Recognition of a DUF2853 domain-containing protein by an antibody Fv

The target was a DUF2853 domain-containing protein from Pseudomonadota: MAKAADYIDNVRKYDSGANEMVVQKVCNYLGIALTNRDSSLVSCSDQTELNRVINGFCAKKLNMDAAEAAACCETVCEAMKAERMKSRVTFYYLCAKNCGKLDIFGG

The starting binder was an antibody Fv: VH: EVQLVQSGAEVKKPGASVKVSCKASGYTFTRYEMHWVRQAPGQGLEWIGGIDPEDGETIYRRKFQGRVTMTADTSTSTVYMELSSLRSEDTAVYYCARLVLNGFAYWGQGTLVTVSS VL: DVQVTQSPSSLSASVGDRVTITCRSSQSLLKKKDPNLLSWYLHKPGKAPQLLIYEAEYRFSGVPDRFSGSGSGTDFTLTISSLQPEDFATYYCMQNYSKPYTFGQGTKVEIK

Backbone model:
């Protein structure tokens, strides 16, 4: 099982006050996706992959509509632009935080 | 808010050229492709081509190859489409449209280009 | 080039009717694990087209629940479960599976 301790430093690069228990809940949501290197990362240059985040996590877990989710993902992609290999944990955490949905994870 | 604002209507003679602008706002201009679609009177929608504003790379439908040029000016967040050697069948409303979500989610208001003698 | 063909070209319907429009592609729009790269648009005279459905099945923001998309591969359907006065328009499918991107010829939905 993925542990927040393995991801918290990267999350805190973008949110210095990130709560480790909140990050753990994001890890738990992602589950088996974190056991594979490719599925533990997000590509901002692949709209099909971003649409999976939009139509899955953003729509179903965060209850966002398509335009709202697309704008949210764009904001997170811009914030993380310096990182070539974008952690899925960090990406999902920032989507929840920047769009006011962090309470879903206890935050 | 995402907005695509196009230049105004044009009236041209056969053989002339037209250059339509599409000014974008409300998003990161270079992140998304911009495409052009037209509709001639009584006809359906027709894709003309697209441009990637980041590197200026273009692709055009073959029937327009050699007559159409698309450019992007990142300093003004504006895309241009120039169509040359105009014919009467080029009379149409021309739309810019932003490709996002694997669909054209945002459209300009349209620019009527009329080609008449 | 990939061609998409709509059926019917036009139809007459009353408010409250269920309307079904089909779009058939000359080749599969599904490649391996990728989604079907087909979208649906509503177009009224004097206005820009509006995105209704992207990737064959997902409603864009603000699109009412009465609109749904379905299908895979070569055969796609747009359904309007209960037609409303504002739904009288021309509908287009478009594939962006490969360039050149192509639209169906359109389906005009008219009031009966």
């Amino acid at each position: 099982m993925a542990k927040a301790a393995d991801y918290i430093d990267n999350v805190r690069k973008y949110d210095s006050g990130a709560n480790e228990m909140v990050v753990q809940k994001v890890c738990n949501y992602l589950g088996i996706a974190l056991t594979n290197r490719d599925s533990s990362l997000v590509s901002c240059s692949d709209q099909t992959e971003l649409n999976r985040v939009i139509n899955g996590f953003c729509a179903k877990k965060l209850n966002m509509d398509a335009a709202e989710a697309a704008a949210c993902c764009e904001t997170v992609c811009e914030a993380m632009k310096a990182e070539r290999m974008k952690s899925r944990v960090t990406f999902y955490y920032l989507c929840a935080k920047n769009c006011g949905k962090l309470d879903i994870f206890g935050g | 808010e995402v907005q695509l604002v196009q230049s105004g209507a044009e009236v041209k003679k056969p053989g002339a050229s037209v250059k339509v602008s599409c000014k974008a706002s409300g998003y990161t201009f270079t992140r998304y492709e911009m495409h052009w679609v037209r509709q001639a009177p009584g006809q359906g929608l027709e894709w003309i081509g697209g441009i990637d504003p980041e590197d200026g790379e273009t692709i055009y439908r073959r029937k327009f190859q050699g007559r159409v040029t698309m450019t992007a000016d990142t300093s003004t967040s504006t895309v241009y489409m120039e169509l040359s050697s105009l014919r009467s069948e080029d009379t149409a409303v021309y739309y810019c449209a932003r490709l996002v979500l694997n669909g054209f989610a945002y459209w300009g208001q349209g620019t009527l280009v009329t080609v008449s003698s | 080039d990939v061609q998409v063909t709509q059926s019917p070209s036009s139809l007459s319907a009353s408010v409250g009717d269920r309307v079904t429009i089909t779009c058939r592609s000359s080749q599969s729009l599904l490649k391996k694990k990728d989604p079907n790269l087909l979208s649906w648009y509503l177009h009224k005279p004097g206005k820009a087209p509006q995105l209704l459905i992207y990737e064959a099945e997902y409603r864009f923001s603000g699109v009412p629940d009465r609109f749904s998309g379905s299908g895979s591969g070569t055969d796609f359907t747009l359904t309007i479960s209960s037609l409303q006065p504002e739904d009288f328009a021309t509908y287009y499918c478009m594939q962006n599976y490969s360039k050149p991107y192509t639209f169906g010829q359109g389906t005009k939905v008219e009031i009966k």

Binder residues are marked HC (heavy chain) or LC (light chain) and numbered sequentially along each chain, and unmarked residues belong to the target. The site was largely helical. In CDR-H3, HC L101 lay against I54 and A70 and hydrogen-bonded through its backbone to N51, while HC N102 met Q47 and T48. In CDR-H1, HC T28 and HC Y32 hydrogen-bonded to E74. A stretch in and around CDR-L2, from LC Y54 to LC S61, covered N51, N55 and D65 to A67.

All structures and changes in binding were computed predictions, with no measurement to confirm them. Each mutant was built on, and compared with, the best design so far, called the template.

The mutant HC Y27W/LC Y54H ranked far lower than the starting template. HC Y27 had only grazed E74, whereas the framework residue LC Y54 had hydrogen-bonded to N55 and rested against N55 and A66. The mutant could not be placed reliably on the target. The shorter histidine may have fallen short of the tyrosine's partners, although the tryptophan could also have contributed.

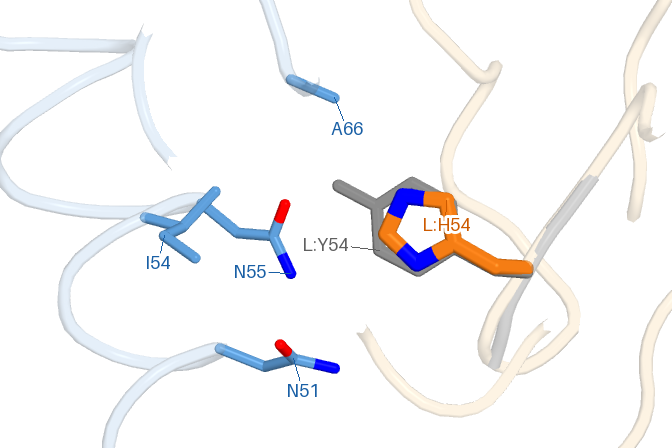
LC Y54H laid onto the template's pose, with the old side chain gray, the new one orange and target residues N51, I54, N55 and A66 blue. In every panel, a dashed line is a polar contact in that particular model; a bond that most other predictions lack is treated as absent in the text.

LC K33D/LC D34Y came out about level with the template and was not kept. Both original CDR-L1 residues had brushed R52, and LC D34 also T48. Afterward, LC D33 made a backbone hydrogen bond to R52 and LC Y34 leaned on T48, but these closer contacts brought no net predicted gain.

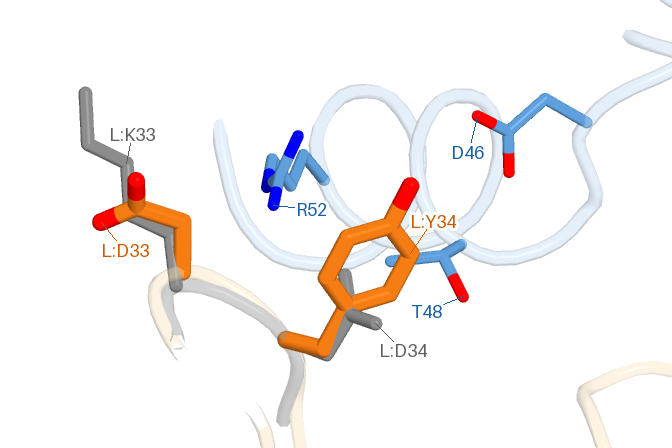
LC K33D and LC D34Y with target residues D46, T48 and R52.

LC F60L/LC S61T was predicted to bind far worse. The LC F60 ring had covered A67, and LC S61 had hydrogen-bonded to D65 and to the backbone of A66 and A67. No dependable model of the new complex emerged. Leucine lacks the ring's flat face, and threonine adds a methyl group close to the target's main chain, so either could have spoiled the fit.

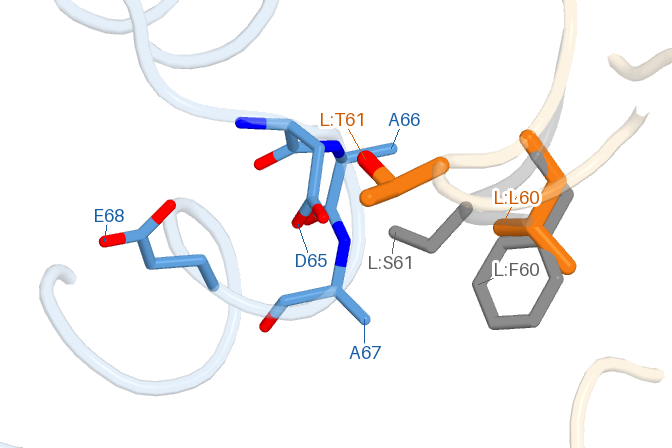
LC F60L and LC S61T on the template's pose, beside target residues D65, A66, A67 and E68.

With LC Y54A/LC Y58T, the design fell far behind in the prediction. Both tyrosines had lain against N55, and LC Y54 had also hydrogen-bonded to it. The new contacts were uncertain, but such small replacements would presumably have stripped the aromatic cover from this asparagine.

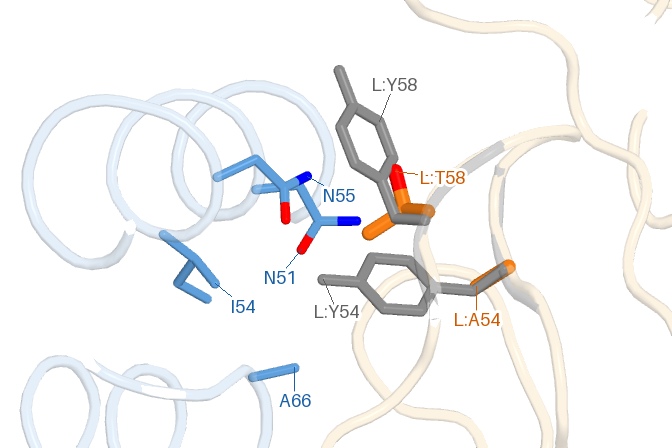
LC Y54A and LC Y58T on the template's pose, with target residues N51, I54, N55 and A66.

The single mutation LC K33Y ranked far worse. The lysine had made only glancing contact with R52, and the mutant had no clear binding position. The contacts did not explain the loss, especially as aspartate had been tolerated here alongside LC D34Y.

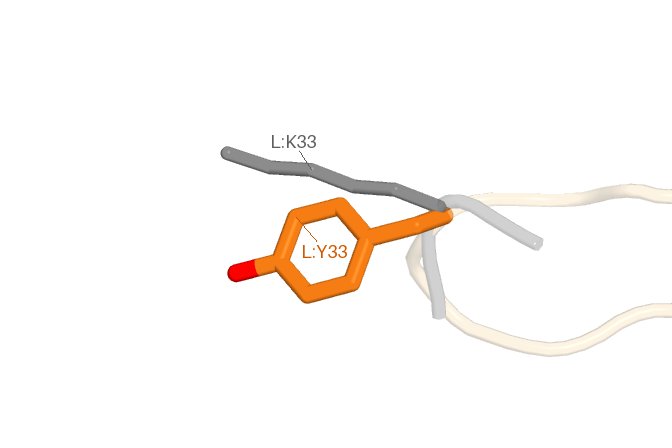
LC K33Y laid onto the template's pose, with no target residue near enough to draw.

LC K32D/LC A56V ranked higher and became the template. Neither position touched the target consistently before or after, so direct contacts offered no explanation. The charge reversal in CDR-L1 or the added bulk in CDR-L2 may have acted indirectly, but their effects were not separated.

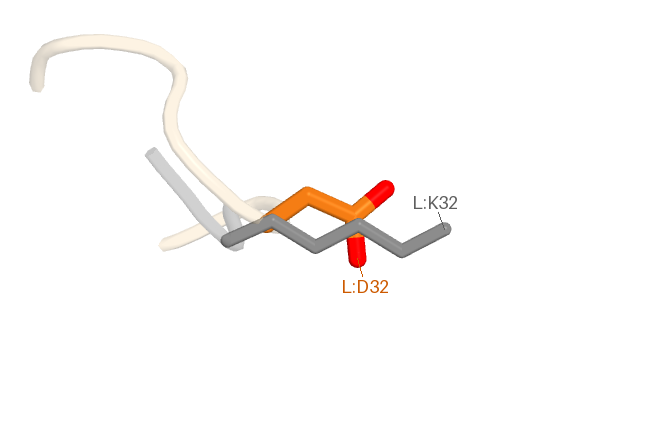
LC K32D, with no target residue near enough to draw.

On this new template, LC R59Y was expected to hurt binding greatly. The arginine had scarcely reached A66, and the tyrosine mutant could not be positioned with confidence. So faint a contact did not account for the drop, which may have reflected a role for the arginine in shaping CDR-L2.

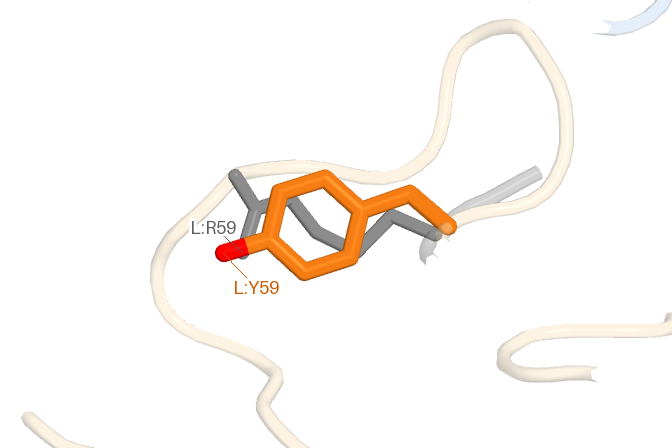
LC R59Y on the template's pose, with no target residue within drawing range.

HC Y32H/LC S61Y came out far behind in the prediction. HC Y32 had rested on E74, while LC S61 had retained its hydrogen bonds to D65 and the backbone of A66 and A67. The mutant's placement was unresolved. A tyrosine probably could not fit where the small serine approached the start of a helix, though the histidine may have shared the blame.

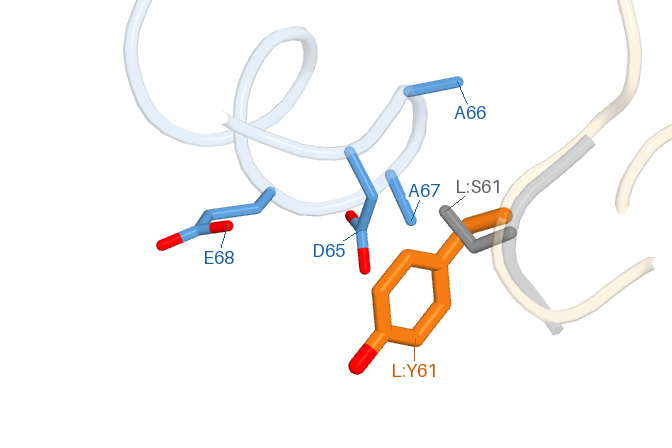
LC S61Y on the template's pose, next to target residues D65, A66, A67 and E68.

The pair LC K33L/LC F60K ranked far lower. LC K33 had been at the fringe of R52 and LC F60 against A67, and no trustworthy arrangement was found for their replacements. A charged lysine is a poor partner for an alanine methyl group, but LC position 33 had already proved sensitive by itself, leaving the cause open.

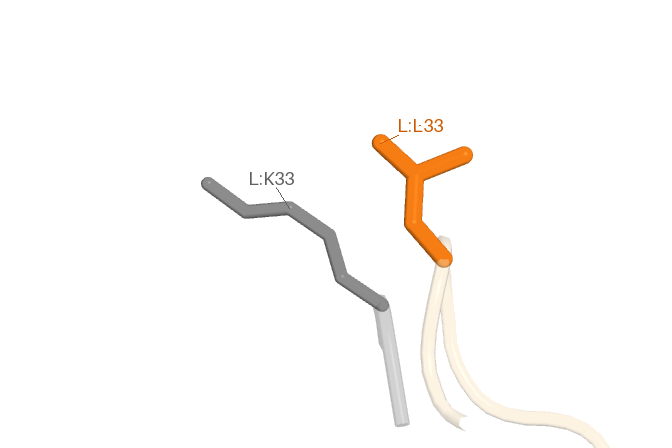
LC K33L on the template's pose, with no target residue close enough to show.

LC Y54S alone was predicted to bind far worse. Serine kept a hydroxyl group but lacked the ring that had lain over N55 and A66 and carried the tyrosine's hydroxyl outward. Although the new contacts could not be established, this mutant isolated the position and suggested that the tyrosine's size and reach mattered.

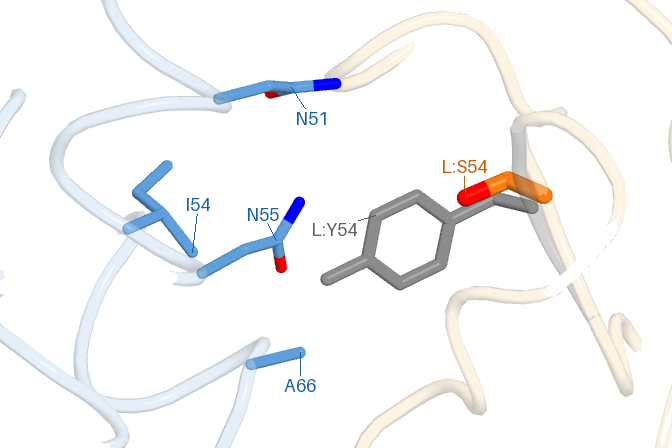
LC Y54S on the template's pose, with target residues N51, I54, N55 and A66.

The mutation LC E55Y left the design ranking far worse. The glutamate had sat against N51 and hydrogen-bonded to it, and the mutant yielded no reliable complex. A carboxylate readily accepts a hydrogen bond from an asparagine amide, and a bulky phenol probably could not reproduce that geometry.

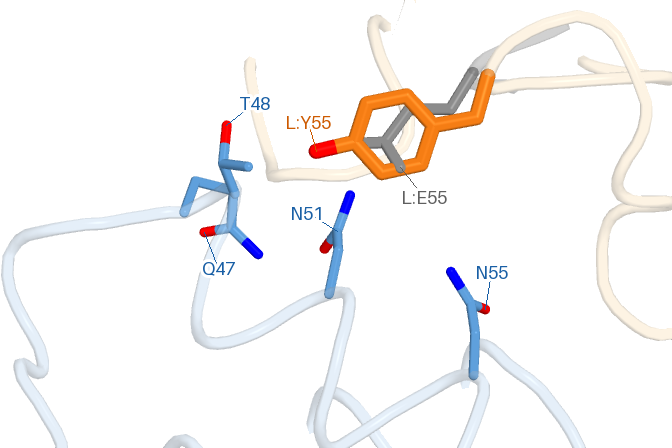
LC E55Y on the template's pose, with target residues Q47, T48, N51 and N55.

Together, LC Y54H/LC S61T were expected to hurt binding severely. The original residues had hydrogen-bonded to N55 and to the D65 to A67 segment, respectively, and the new interface was undetermined. Each mutation had appeared in an earlier losing pair, which cast suspicion on both without isolating either.

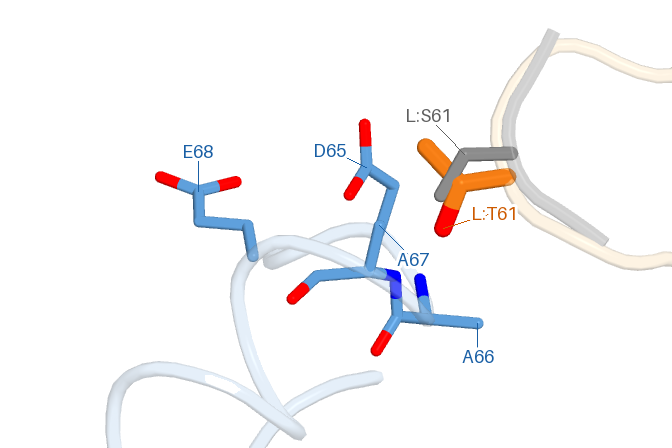
LC S61T on the template's pose, beside target residues D65, A66, A67 and E68.

HC T28K left the ranking essentially unchanged and was not carried forward. The backbone hydrogen bond to E74 survived, but the threonine's side-chain bond was lost. The lysine instead lay along E78 and formed a salt bridge with it, apparently an even trade of polar contacts.

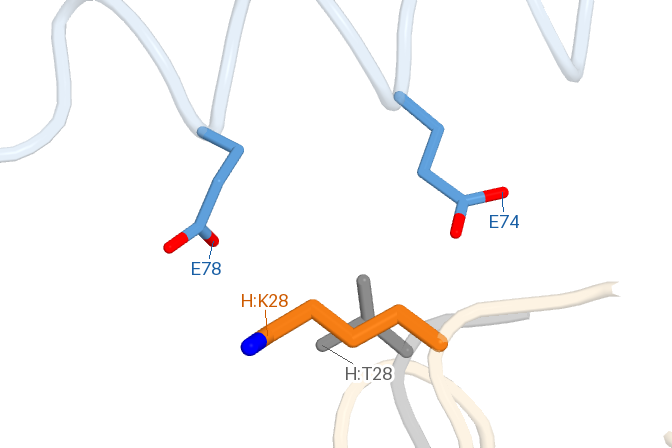
HC T28K with target residues E74 and E78.

LC P35S came out ahead in the prediction and joined the template. Serine rested on T48, as proline had. Elsewhere, LC D32 came close to the like-charged D46, and HC R31 lost its contact with E74, neither an obvious benefit. Removing proline's backbone constraint may have let CDR-L1 settle better, but the contacts did not explain the gain.

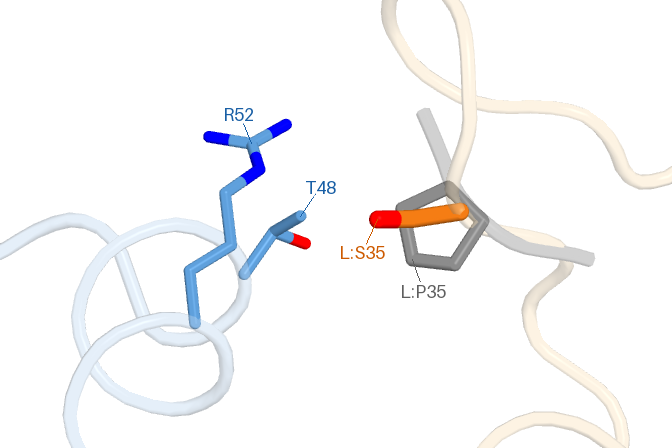
LC P35S with target residues T48 and R52.

LC D34H/LC Y54T ranked far lower than the updated template. By then LC D34 formed a salt bridge with R52, and LC Y54 still engaged N55 and A66. The mutant had no convincing position on the target. Losing the acidic partner of R52 could have contributed, as could losing a tyrosine whose replacement by serine had already been costly.

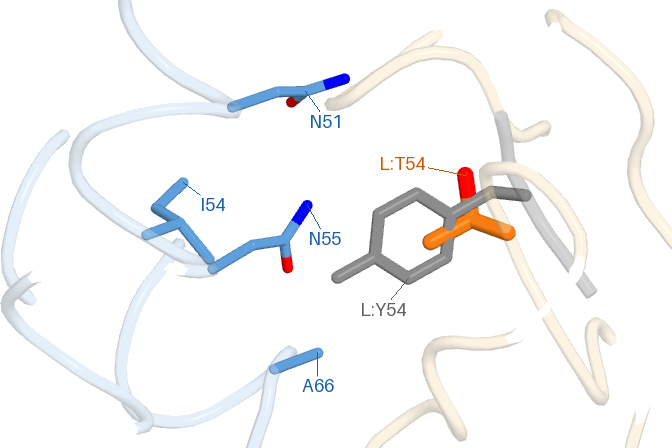
LC Y54T with target residues N51, I54, N55 and A66.

HC Y32I/HC L99F was predicted to bind better, and both mutations entered the template. HC I32 lay against E74, as the tyrosine had. HC L99 had lacked any lasting target contact, whereas HC F99 pressed against Q47 and made a backbone hydrogen bond to it. The backbones of HC L101 and HC N102 also gained hydrogen bonds to Q47, and HC R98 formed a salt bridge with E74, while HC T28 lost its bonds to that glutamate. CDR-H3 appeared to have closed around the glutamine, and the smaller residue at HC position 32 may have made room for the arginine. Neither mutation could be credited alone.

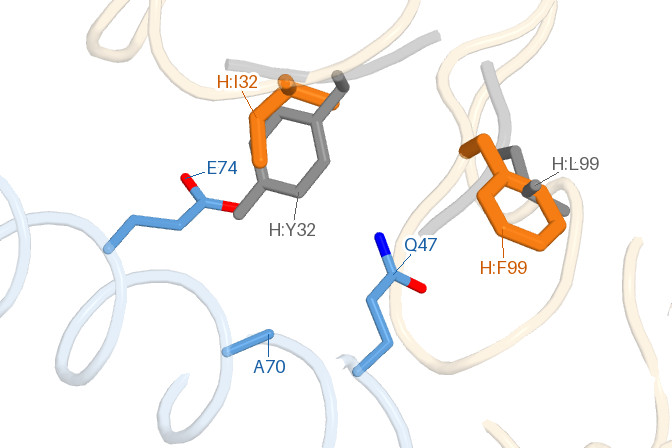
HC Y32I and HC L99F with target residues Q47, A70 and E74.

HC I32Y/LC F60W ranked far worse. The restored tyrosine touched E74 and hydrogen-bonded to it, and the tryptophan covered A66 as well as A67. However, the salt bridge from HC R98 to E74 disappeared, along with the contacts of HC F99 with Q47. This was consistent with tyrosine and arginine competing for E74, although the tryptophan might also have shifted the interface.

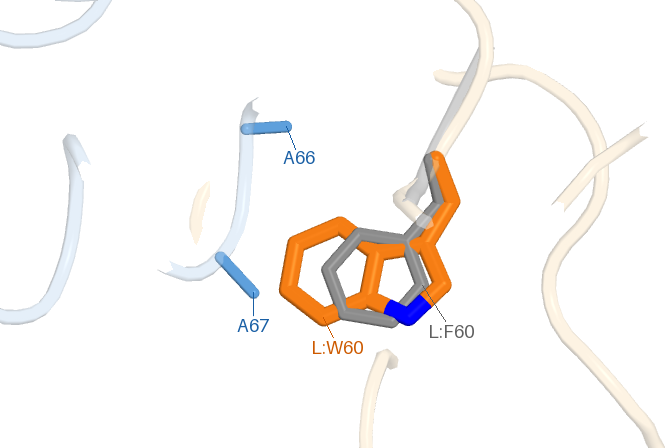
LC F60W with target residues A66 and A67.

HC V100L/LC F60W came out far behind in the prediction. HC V100 had skimmed Q47 and E74, and leucine merely added a faint contact with A70. The tryptophan again spread onto A66. HC L101 gained contact with N51, but HC I32 no longer rested on E74, nor HC N102 on Q47, nor LC K31 on T48. The extra bulk may have nudged the binder out of register, with either mutation a possible cause.

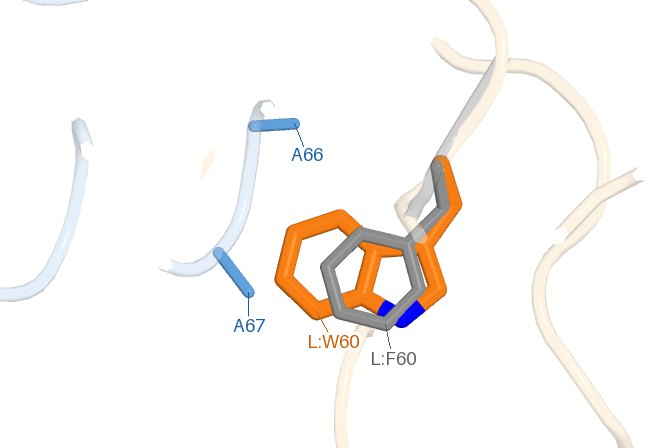
LC F60W in the mutant that also carried HC V100L, with target residues A66 and A67.

The best design carried HC Y32I/HC L99F and LC K32D/LC P35S/LC A56V, and it ranked far higher than the start: VH: EVQLVQSGAEVKKPGASVKVSCKASGYTFTRIEMHWVRQAPGQGLEWIGGIDPEDGETIYRRKFQGRVTMTADTSTSTVYMELSSLRSEDTAVYYCARFVLNGFAYWGQGTLVTVSS VL: DVQVTQSPSSLSASVGDRVTITCRSSQSLLKDKDSNLLSWYLHKPGKAPQLLIYEVEYRFSGVPDRFSGSGSGTDFTLTISSLQPEDFATYYCMQNYSKPYTFGQGTKVEIK

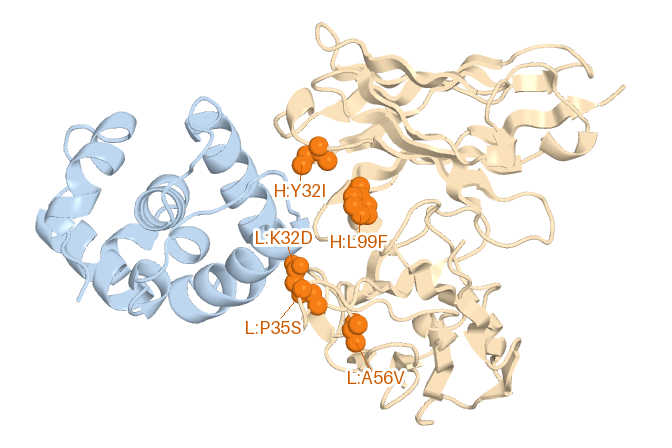
The whole final complex, with the target pale blue, the binder pale orange and the side chains that differ from the start as orange spheres.

Against this target, the predictions favored preserving the light-chain surface over the asparagines and alanines. The clearest cases, each supported by a single mutation, were LC Y54, offering a ring and a hydrogen bond to N55, and LC E55, offering a carboxylate to N51. Evidence from paired mutations also favored the aromatic LC Y58 on N55, the phenyl ring of LC F60 on A67, and the small, polar LC S61 beside D65 and the adjoining backbone.

In the heavy chain, the favored design set the hydrophobic HC L101 against I54 and A70 and surrounded Q47 with CDR-H3 backbone hydrogen bonds, with HC I32 and HC F99 present together. Opposite charges completed the modelled interface: HC R98 with E74, HC R31 with E78, LC K31 with D46, and LC D32 and LC D34 with R52, although LC D32 also remained near the acidic D46.

The predictions argued against shortening LC Y54, putting tyrosine at LC positions 33, 55 or 59, and, in the combinations tried, replacing LC F60 or LC S61. Added local contact was not enough by itself. The favored changes lay at the edge of the interface or drew CDR-H3 into closer contact, and all left the light-chain contacts with N51, N55 and D65 to A67 largely intact.